# Design review: a minibinder against a META domain-containing protein

The target, a META domain-containing protein from Paracoccaceae: MTLRLAALAFALATLALPARADLAGEVPQVLRLQWSLAEVDGQPAGYPATFSLGDDGRISGQAPCNRYFGGVDGTLPDFRPTGLGATRMACDQLAQEQAYLTLLQGADRLTWSDCELHISGAGHFLVFRRPLD

The starting binder, 87 residues long: MRIEFQDEELEEEFREVRPDVEEAEREFAEVREQLLRGIEASFPDGSELLLYILNGEPYDALETPEGERFFFLYDEDTDTYLLVGSN

The predicted pose of the binder on its target:
């Protein structure tokens, strides 16, 4: 059976891509913790996820199936993820993972206290809590 | 991937050969994955195949070790992946 070459088709198609950016300014050290998702839109989260903001101003974390990462535009509390990439492992919670990443990608604000981190945008609200010691 | 049939006669003929349509759908998804892996193999060593959420939509992407990203969408009309953007 002859394998057809699946040619990389080049078309003059353009995806409108956001500028690649890192969060401006110094990232507070408390945000580098691995914050655990606790609530989505006022309800307990039905799945595990974590969030961190590195000293390079980039997002990283664990979604239900995959590790994820991304760039951010803004200066806190202005916080606009420019895109979120993830590894490609399948698991039973993949639909919840994609919903989580979509909510997070739509954020425009991040605030925090000693105990909670709040991310909001596009009519949605995420609450994270400090990792257990 | 879902298999869609143009008419009932084609569906009946297909099901006589492949009665488990969900298994056939998994085989189709595996072929698409193989196409992506073939594209990945033409990229520099150390490139990573990723899923990328942009503007609320998922894309298949290849990122080079130098950090350059290439975004693809599957085109069912040609059974190929189209390069739709890079950054």
């Amino acid at each position: 059976m002859t394998l057809r070459l699946a040619a990389l088709a080049f078309a003059l198609a353009t995806l409108a891509l956001p500028a690649r950016a890192d969060l401006a300014g110094e990232v507070p050290q408390v945000l580098r913790l691995q914050w655990s998702l606790a609530e989505v839109d006022g309800q307990p989260a039905g799945y595990p996820a974590t969030f961190s903001l590195g000293d390079d101003g980039r997002i990283s974390g664990q979604a239900p199936c995959n590790r994820y990462f991304g760039g951010v535009d803004g200066t806190l509390p202005d916080f606009r993820p420019t895109g979120l990439g993830a590894t490609r492992m399948a698991c039973d919670q993949l639909a919840q993972e994609q919903a989580y990443l979509t909510l997070l990608q739509g954020a425009d604000r991040l605030t925090w206290s000693d105990c909670e981190l709040h991310i909001s945008g596009a009519g949605h609200f995420l609450v994270f809590r400090r990792p257990l010691d | 991937m879902r298999i869609e049939f143009q008419d009932e006669e084609l569906e009946e003929e297909f099901r006589e050969v492949r009665p488990d349509v969900e298994e056939a759908e998994r085989e189709f998804a595996e072929v698409r994955e193989q196409l992506l892996r073939g594209i990945e193999a033409s990229f520099p060593d150390g490139s990573e195949l990723l899923l990328y959420i942009l503007n609320g939509e998922p894309y298949d992407a290849l990122e080079t070790p130098e950090g350059e990203r290439f975004f693809f969408l599957y085109d069912e009309d040609t059974d190929t992946y189209l390069l739709v953007g890079s950054n």

## The site

All structures and outcomes described here are model predictions, and none comes from an experiment.

In the starting complex, the binder's second strand pairs with a target strand. Backbone hydrogen bonds join binder Leu51 to target Ala86 and binder Ile53 to target Leu84, while binder Tyr52 lies against target Phe69, Gly83, Leu84 and Gly85. At one end of the pairing, the backbone of binder Asn55 and Gly56 hydrogen-bonds to target Gln105. At the other, target Arg88 forms salt bridges with binder Glu33 and Asp60, rests on binder Leu49 and sits near the like charge of binder Arg37. The binder's later strands meet target Leu15, Leu17 and Arg20.

Each mutant is made from, and compared with, the best design so far, called the incumbent.

## The second helix and the loop after it

Carrying Glu33 to Asp, the binder forms a predicted interaction with the target that is weaker than the incumbent's. Glu33 reaches from the second helix to form a salt bridge with target Arg88, whereas the mutant cannot be placed on the target with confidence. Aspartate keeps the charge but is one methylene shorter, which suggests that reach matters here. Glu33 stays.

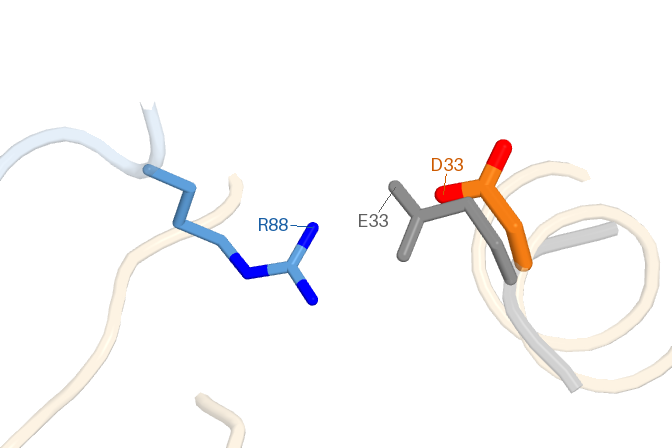
Glu33 to Asp, with the mutant laid onto the earlier pose, showing the old side chain in gray, the new one in orange and target Arg88 in blue. Dashes in these pictures mark polar contacts in a single prediction; the text counts only contacts that most of the models share.

Following Ile39 to Thr, predicted binding is enhanced. In the loop after the second helix, isoleucine has no steady target contact, and threonine only grazes target Met89. The pose shifts, however, bringing binder Leu35 against Met89. Binder Leu50 loses its packing on target Phe69, binder Tyr52 leaves target Leu84, and binder Gly56 gives up its hydrogen bond to target Gln105. The gain may come from this reseating, since threonine's own contact explains little. The mutant becomes the incumbent.

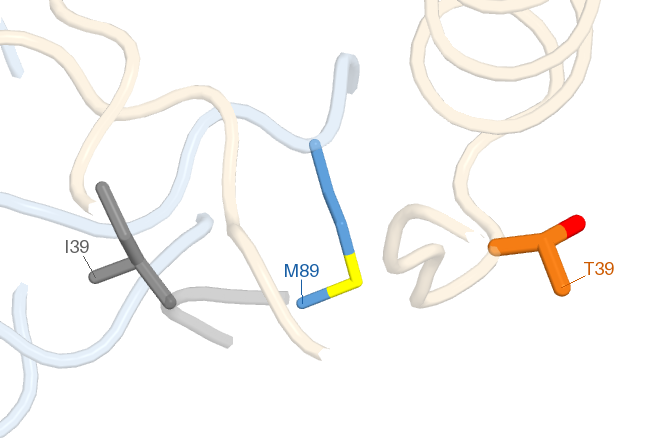
Ile39 to Thr beside target Met89, with the old binder laid onto the new pose.

Introduce Leu35 to Tyr and what you get is an improvement in modelled binding. Leucine, on the second helix, lies against target Arg88 and Met89 and shares a backbone hydrogen bond with target Ala90. Tyrosine keeps all of this and adds packing against target Ala90 and Leu94, so its longer, flat side chain appears to cover the patch more fully. A salt bridge also forms between binder Glu40 and target Arg67. Tyr35 is carried forward with Thr39.

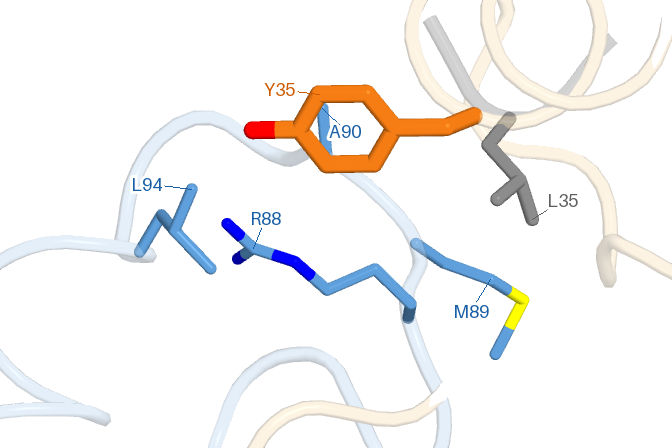
Leu35 to Tyr among target Arg88, Met89, Ala90 and Leu94, with the old binder laid onto the new pose.

## Packing along the target's Arg88 loop

The Leu50 to Ala mutant, modelled in complex with the target, is seemingly a weaker binder. From the second strand, Leu50 makes only glancing contact with target Phe69, Ala86, Thr87 and Arg88. Alanine still brushes Ala86 and Arg88 but falls short of the others. Those light contacts may add up, or a longer side chain may better support the strand. Leucine is retained.

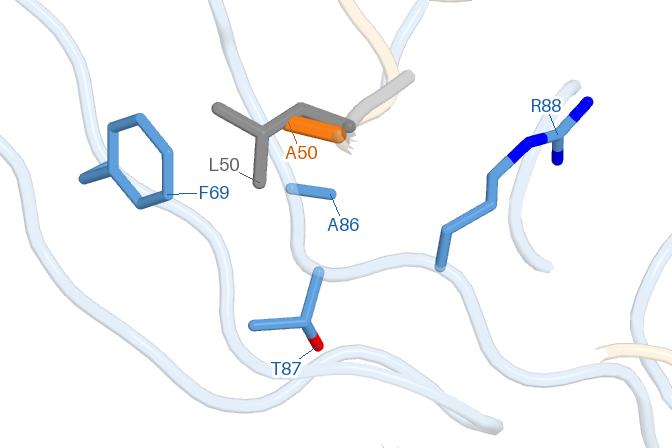
Leu50 to Ala, with target Phe69, Ala86, Thr87 and Arg88.

Mutant Tyr35 to Trp, assessed against the target, shows a large loss in predicted affinity. Tryptophan holds on to target Arg88 and the backbone bond to target Ala90, but no longer lies against target Met89, Ala90 or Leu94. A new salt bridge from binder Glu48 to target Arg67 does not make up the difference. The fused rings are probably too broad to settle where tyrosine does, and Tyr35 stays.

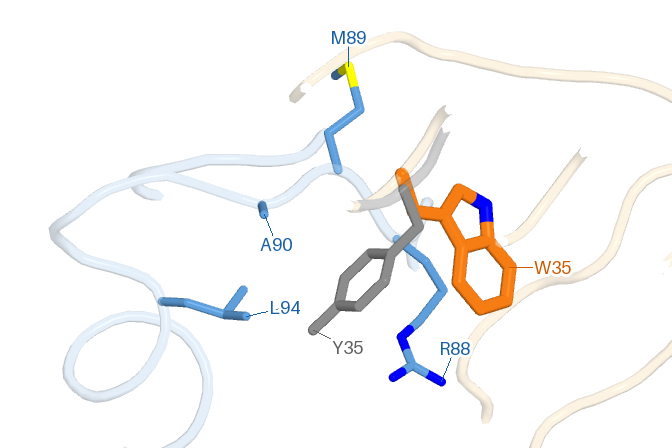
Tyr35 to Trp, with target Arg88, Met89, Ala90 and Leu94.

## The salt bridge, the paired strand and the binder's loop

Carrying Asp60 to Arg, the binder forms a computed interaction far weaker than the incumbent's. Asp60, on the third strand, pairs with target Arg88, and with arginine in its place no reliable pose emerges. The mutation removes a salt bridge and would set one positive charge near another, so either effect could contribute. It is not kept.

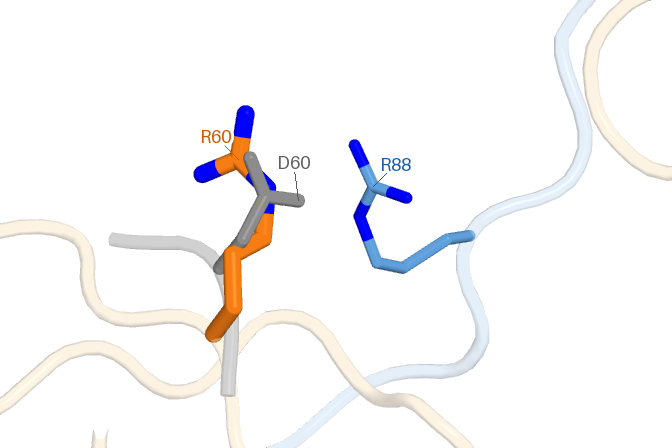
Ars60 position close-up of Asp60 to Arg, with target Arg88.

Following Ile53 to Asp, predicted binding is sharply reduced. Ile53, on the second strand, hydrogen-bonds through its backbone to target Leu84 and Gln105, while its side chain rests on Leu101 and Gln105 of a target helix. The mutant's placement is uncertain. Aspartate would bring a charge against a leucine and is much less suited to a strand than isoleucine, so both packing and pairing may suffer. Ile53 remains.

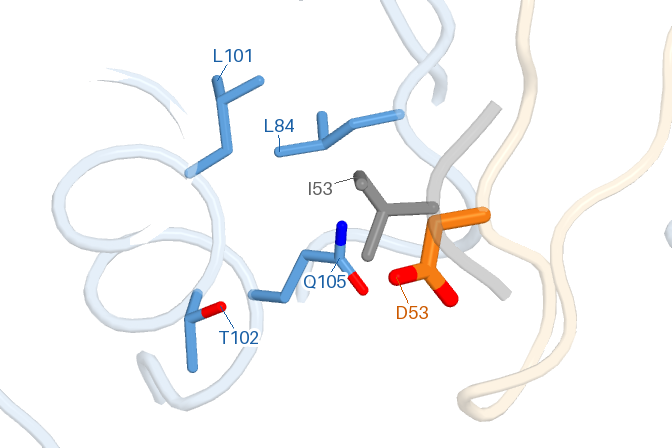
Ile53 to Asp, with target Leu84, Leu101, Thr102 and Gln105.

Introduce Tyr52 to Gly and the result is a steep decline in expected binding. In the incumbent, this second-strand tyrosine lies over target Gly85; the mutant yields no trustworthy complex. A glycine in a sheet leaves backbone exposed, which an aromatic ring on the neighbouring strand often covers. Removing the ring plausibly loses that cover and loosens the middle of the pairing. Tyr52 is retained.

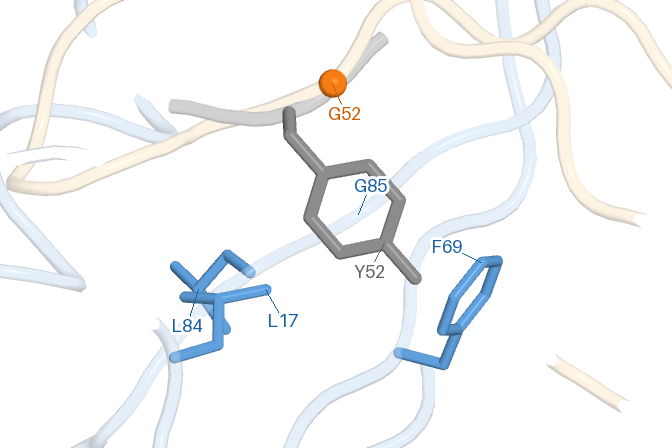
Tyr52 to Gly, laid onto the earlier pose, with target Leu17, Phe69, Leu84 and Gly85.

The Asp60 to Ile mutant, modelled with the target, appears to be a far weaker binder. The carboxylate that pairs with target Arg88 is gone, and no dependable pose is found. Isoleucine is uncharged and generally comfortable in strands, which suggests that losing the salt bridge is damaging even without added repulsion. The incumbent stands.

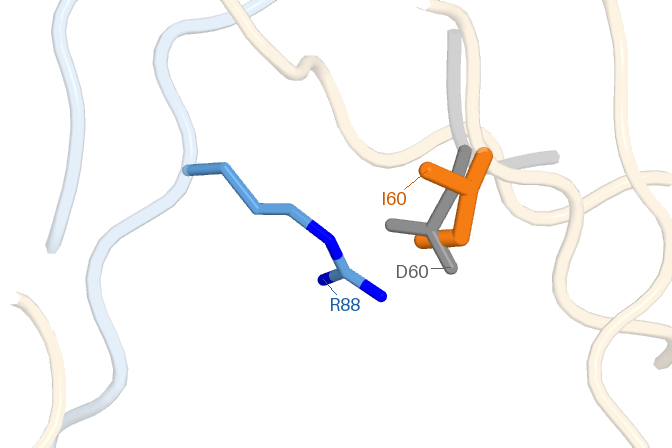
Asp60 to Ile, laid onto the earlier pose, with target Arg88.

For mutant Gly38 to Met, the prediction is a large loss in affinity. Gly38 sits in the loop after the second helix, just skimming target Met89 and Ala90, and with methionine the binder cannot be confidently positioned. Such faint contacts do not explain the loss. There may be no room for a side chain, or the loop may need backbone angles that glycine adopts most easily. Gly38 stays.

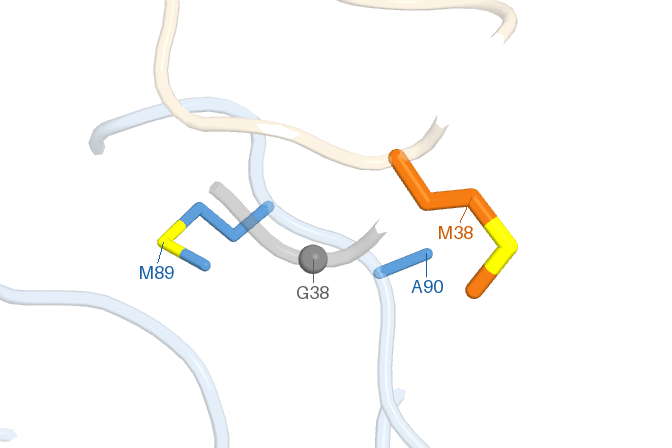
Gly38 to Met, with target Met89 and Ala90.

Carrying Asp60 to Val, the binder is predicted to interact far more weakly than the incumbent does. The salt bridge to target Arg88 gives way to an uncertain pose. Valine is close to aspartate in size, so the missing charge is a likelier cause than excess bulk. The mutation is dropped.

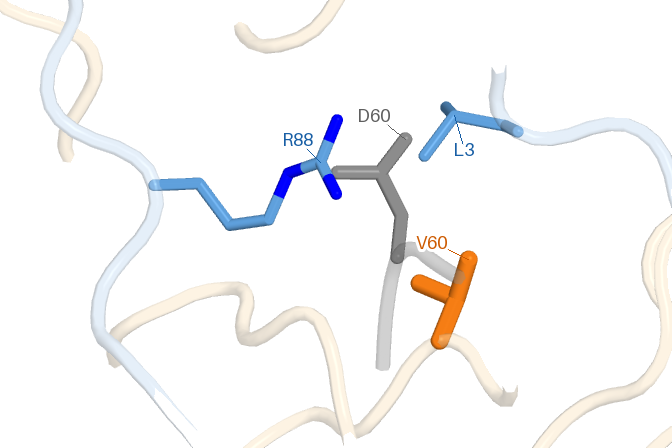
Asp60 to Val, with target Leu3 and Arg88.

## The second strand beside target Ala86

Following Leu51 to Phe, predicted binding is greatly enhanced. Leucine makes the backbone hydrogen bond to target Ala86 and leans on target Arg88. Phenylalanine preserves both and also packs against Ala86 and against Gln98 and Leu101 of the target helix, probably filling space between strand and helix that leucine leaves open. Binder Gly56 regains its hydrogen bond to target Gln105, while the bridge from binder Glu40 to target Arg67 is lost. Phe51 joins Tyr35 and Thr39 in the incumbent.

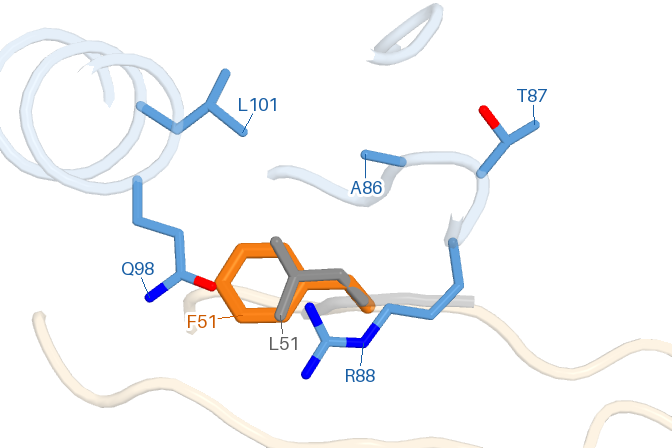
Leu51 to Phe, with target Ala86, Thr87, Arg88, Gln98 and Leu101.

Introduce Phe51 to Ile and what you get is a severe decline in computed binding. Where the ring spans target Ala86, Arg88, Gln98 and Leu101, isoleucine leaves the binder without a reliable placement. Hydrophobicity alone seems insufficient: isoleucine is shorter and branches next to the backbone, so it probably cannot fill the same space. Phe51 is kept.

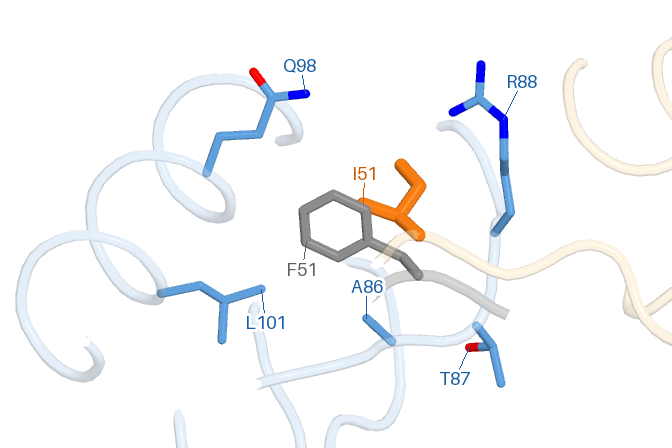
Phe51 to Ile, with target Ala86, Thr87, Arg88, Gln98 and Leu101.

The Leu50 to Gly mutant, modelled in the complex, is seemingly a much weaker binder. Light contact with target Ala86 and Arg88 persists, but that with target Phe69 and Thr87 disappears, and binder Tyr52 loses packing on target Leu84 that it has in the present incumbent. Alanine makes the same direct contacts at a smaller cost, albeit in an earlier design, so glycine's flexibility may be unsettling the strand. Leu50 remains.

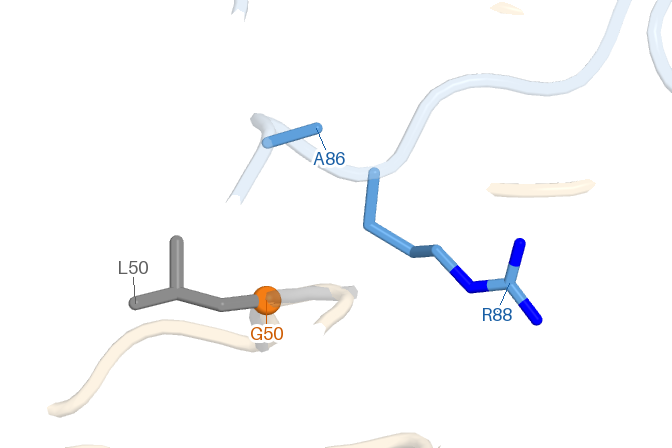
Leu50 to Gly beside target Ala86 and Arg88, with the old binder laid onto the new pose.

## Charge and packing across the binder's sheet

Mutant Asp60 to Lys, assessed against the target, shows a large loss in computed affinity. Lysine cannot replace the salt bridge to target Arg88, and no convincing pose results. Its flexible chain offers no apparent escape from the problem seen with arginine, consistent with a need for negative charge here. Asp60 stays.

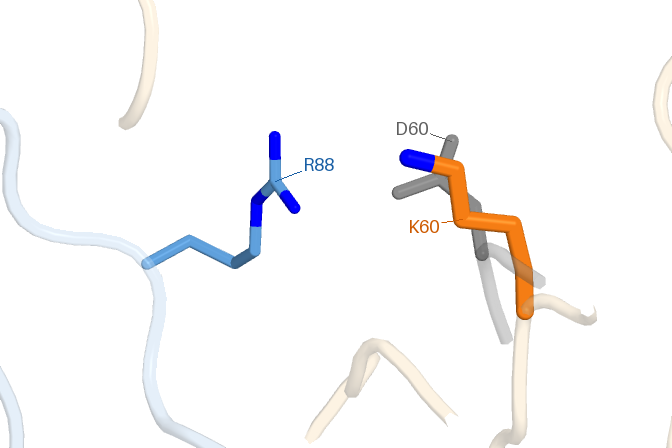
Asp60 to Lys, with target Arg88.

Carrying Asp75 to Asn, the binder forms a predicted interaction that roughly matches the incumbent's. Asp75, on the fourth strand, only brushes target Arg4, and asparagine has no consistent target contact. This peripheral carboxylate seems to contribute little, unlike those paired with target Arg88. The mutation is not carried forward.

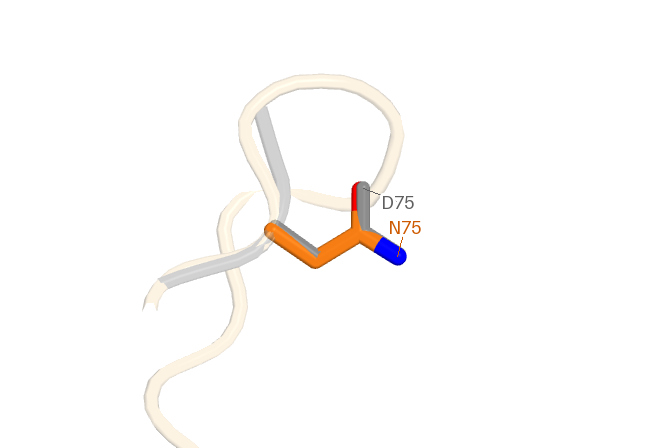
Asp75 to Asn, with the old binder laid onto the new pose and no target residue close enough to draw.

Following Leu50 to Lys, predicted binding is essentially unaltered. Leucine's scattered light contacts are exchanged for firmer packing against target Phe69. Lysine's methylene chain can probably stand in for leucine while its charged tip stays in solvent. Taken with alanine and glycine, this suggests that position 50 needs some side-chain length but tolerates different chemistry. The incumbent keeps leucine.

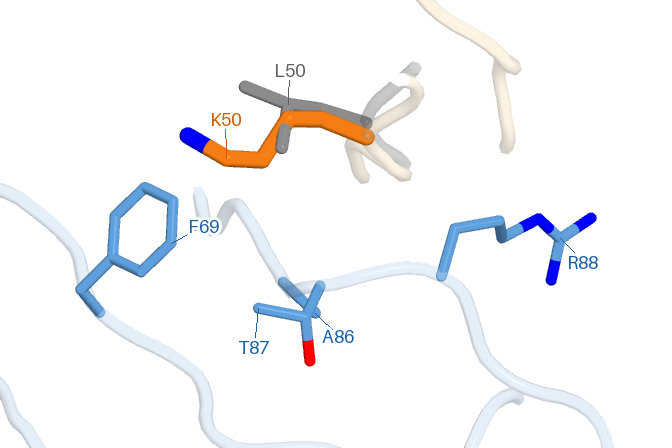
Leu50 to Lys, with target Phe69, Ala86, Thr87 and Arg88.

Introduce Phe51 to Gly and modelled binding declines steeply. The backbone bond to target Ala86 survives, but all the ring's packing is lost. Neighbours loosen too: binder Leu49 leaves target Arg88, and binder Ile53 no longer packs against target Leu101 or Gln105. Binder Glu40 pairs with target Arg67 and binder Leu50 settles on target Phe69 without compensating, while binder Arg69 nears the like charge of target Arg20. The ring appears to help seat the whole strand, and it stays.

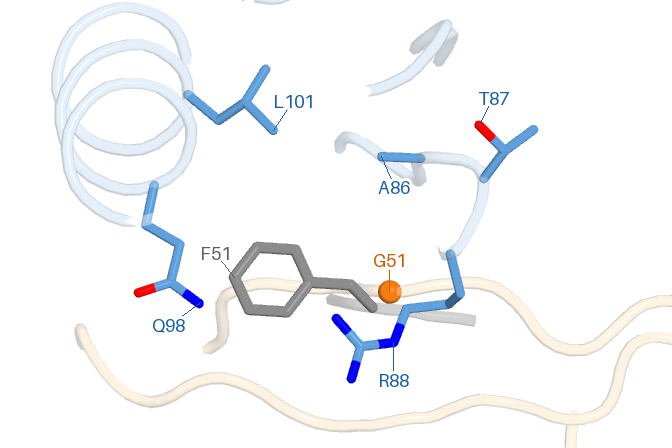
Phe51 to Gly, with target Ala86, Thr87, Arg88, Gln98 and Leu101.

The Asp60 to Trp mutant, modelled with the target, looks to be a far weaker binder. The ion pair with target Arg88 is removed, and the complex cannot be predicted with confidence. Tryptophan can stack against arginine, but nothing here suggests that this substitutes for the carboxylate. The incumbent is unchanged.

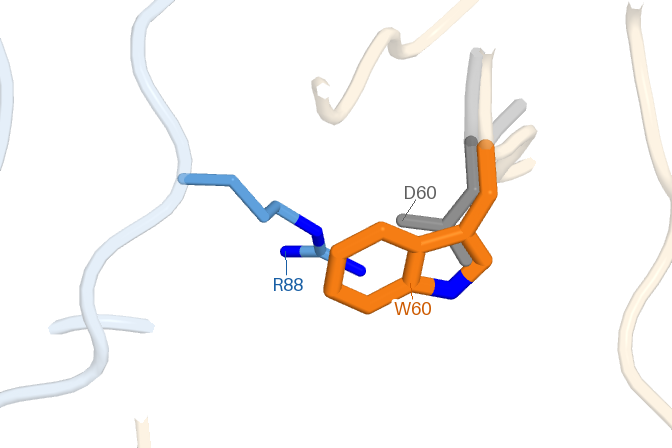
Asp60 to Trp, laid onto the earlier pose, with target Arg88.

## The whole interface

The best design overall carries Leu35 to Tyr, Ile39 to Thr and Leu51 to Phe. It is predicted to bind far better than the starting design, with a confidently modelled interface.

Its sequence: MRIEFQDEELEEEFREVRPDVEEAEREFAEVREQYLRGTEASFPDGSELLFYILNGEPYDALETPEGERFFFLYDEDTDTYLLVGSN

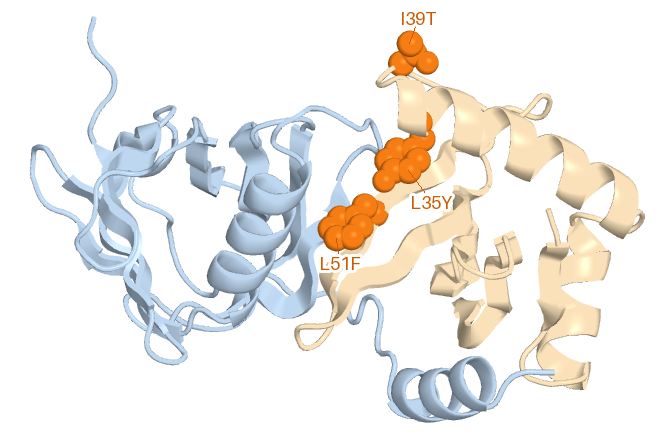
The whole final complex, with the target in pale blue, the binder in pale orange and the side chains that differ from the start as orange spheres.

## What this target wants from a binder

The predictions favor a binder strand that pairs with the backbone of target Leu84 and Ala86. On that strand, they favor phenylalanine at 51 to reach target Gln98 and Leu101, tyrosine at 52 to cover target Gly85, and a hydrophobic isoleucine at 53 against target Leu101, Thr102 and Gln105. Binder position 50 accepts leucine or lysine.

Around target Arg88, the preferred partners are binder Glu33, with its full reach, and Asp60, for which no positive, aliphatic or aromatic replacement tried comes close. Binder Tyr35 suits the adjoining target Met89, Ala90 and Leu94, with Gly38 and Thr39 favored in the binder's following loop. In the final model, binder Tyr59, Phe71, Leu73, Leu82 and Val84 also cover target Leu5, Leu8, Leu12 and Leu15, although no mutant tests that patch.

The predictions argue against glycine at binder positions 50 to 52, alanine at 50, isoleucine at 51, aspartate at 53, tryptophan at 35 and methionine at 38. They also argue against shortening Glu33 or giving up the negative charge at 60.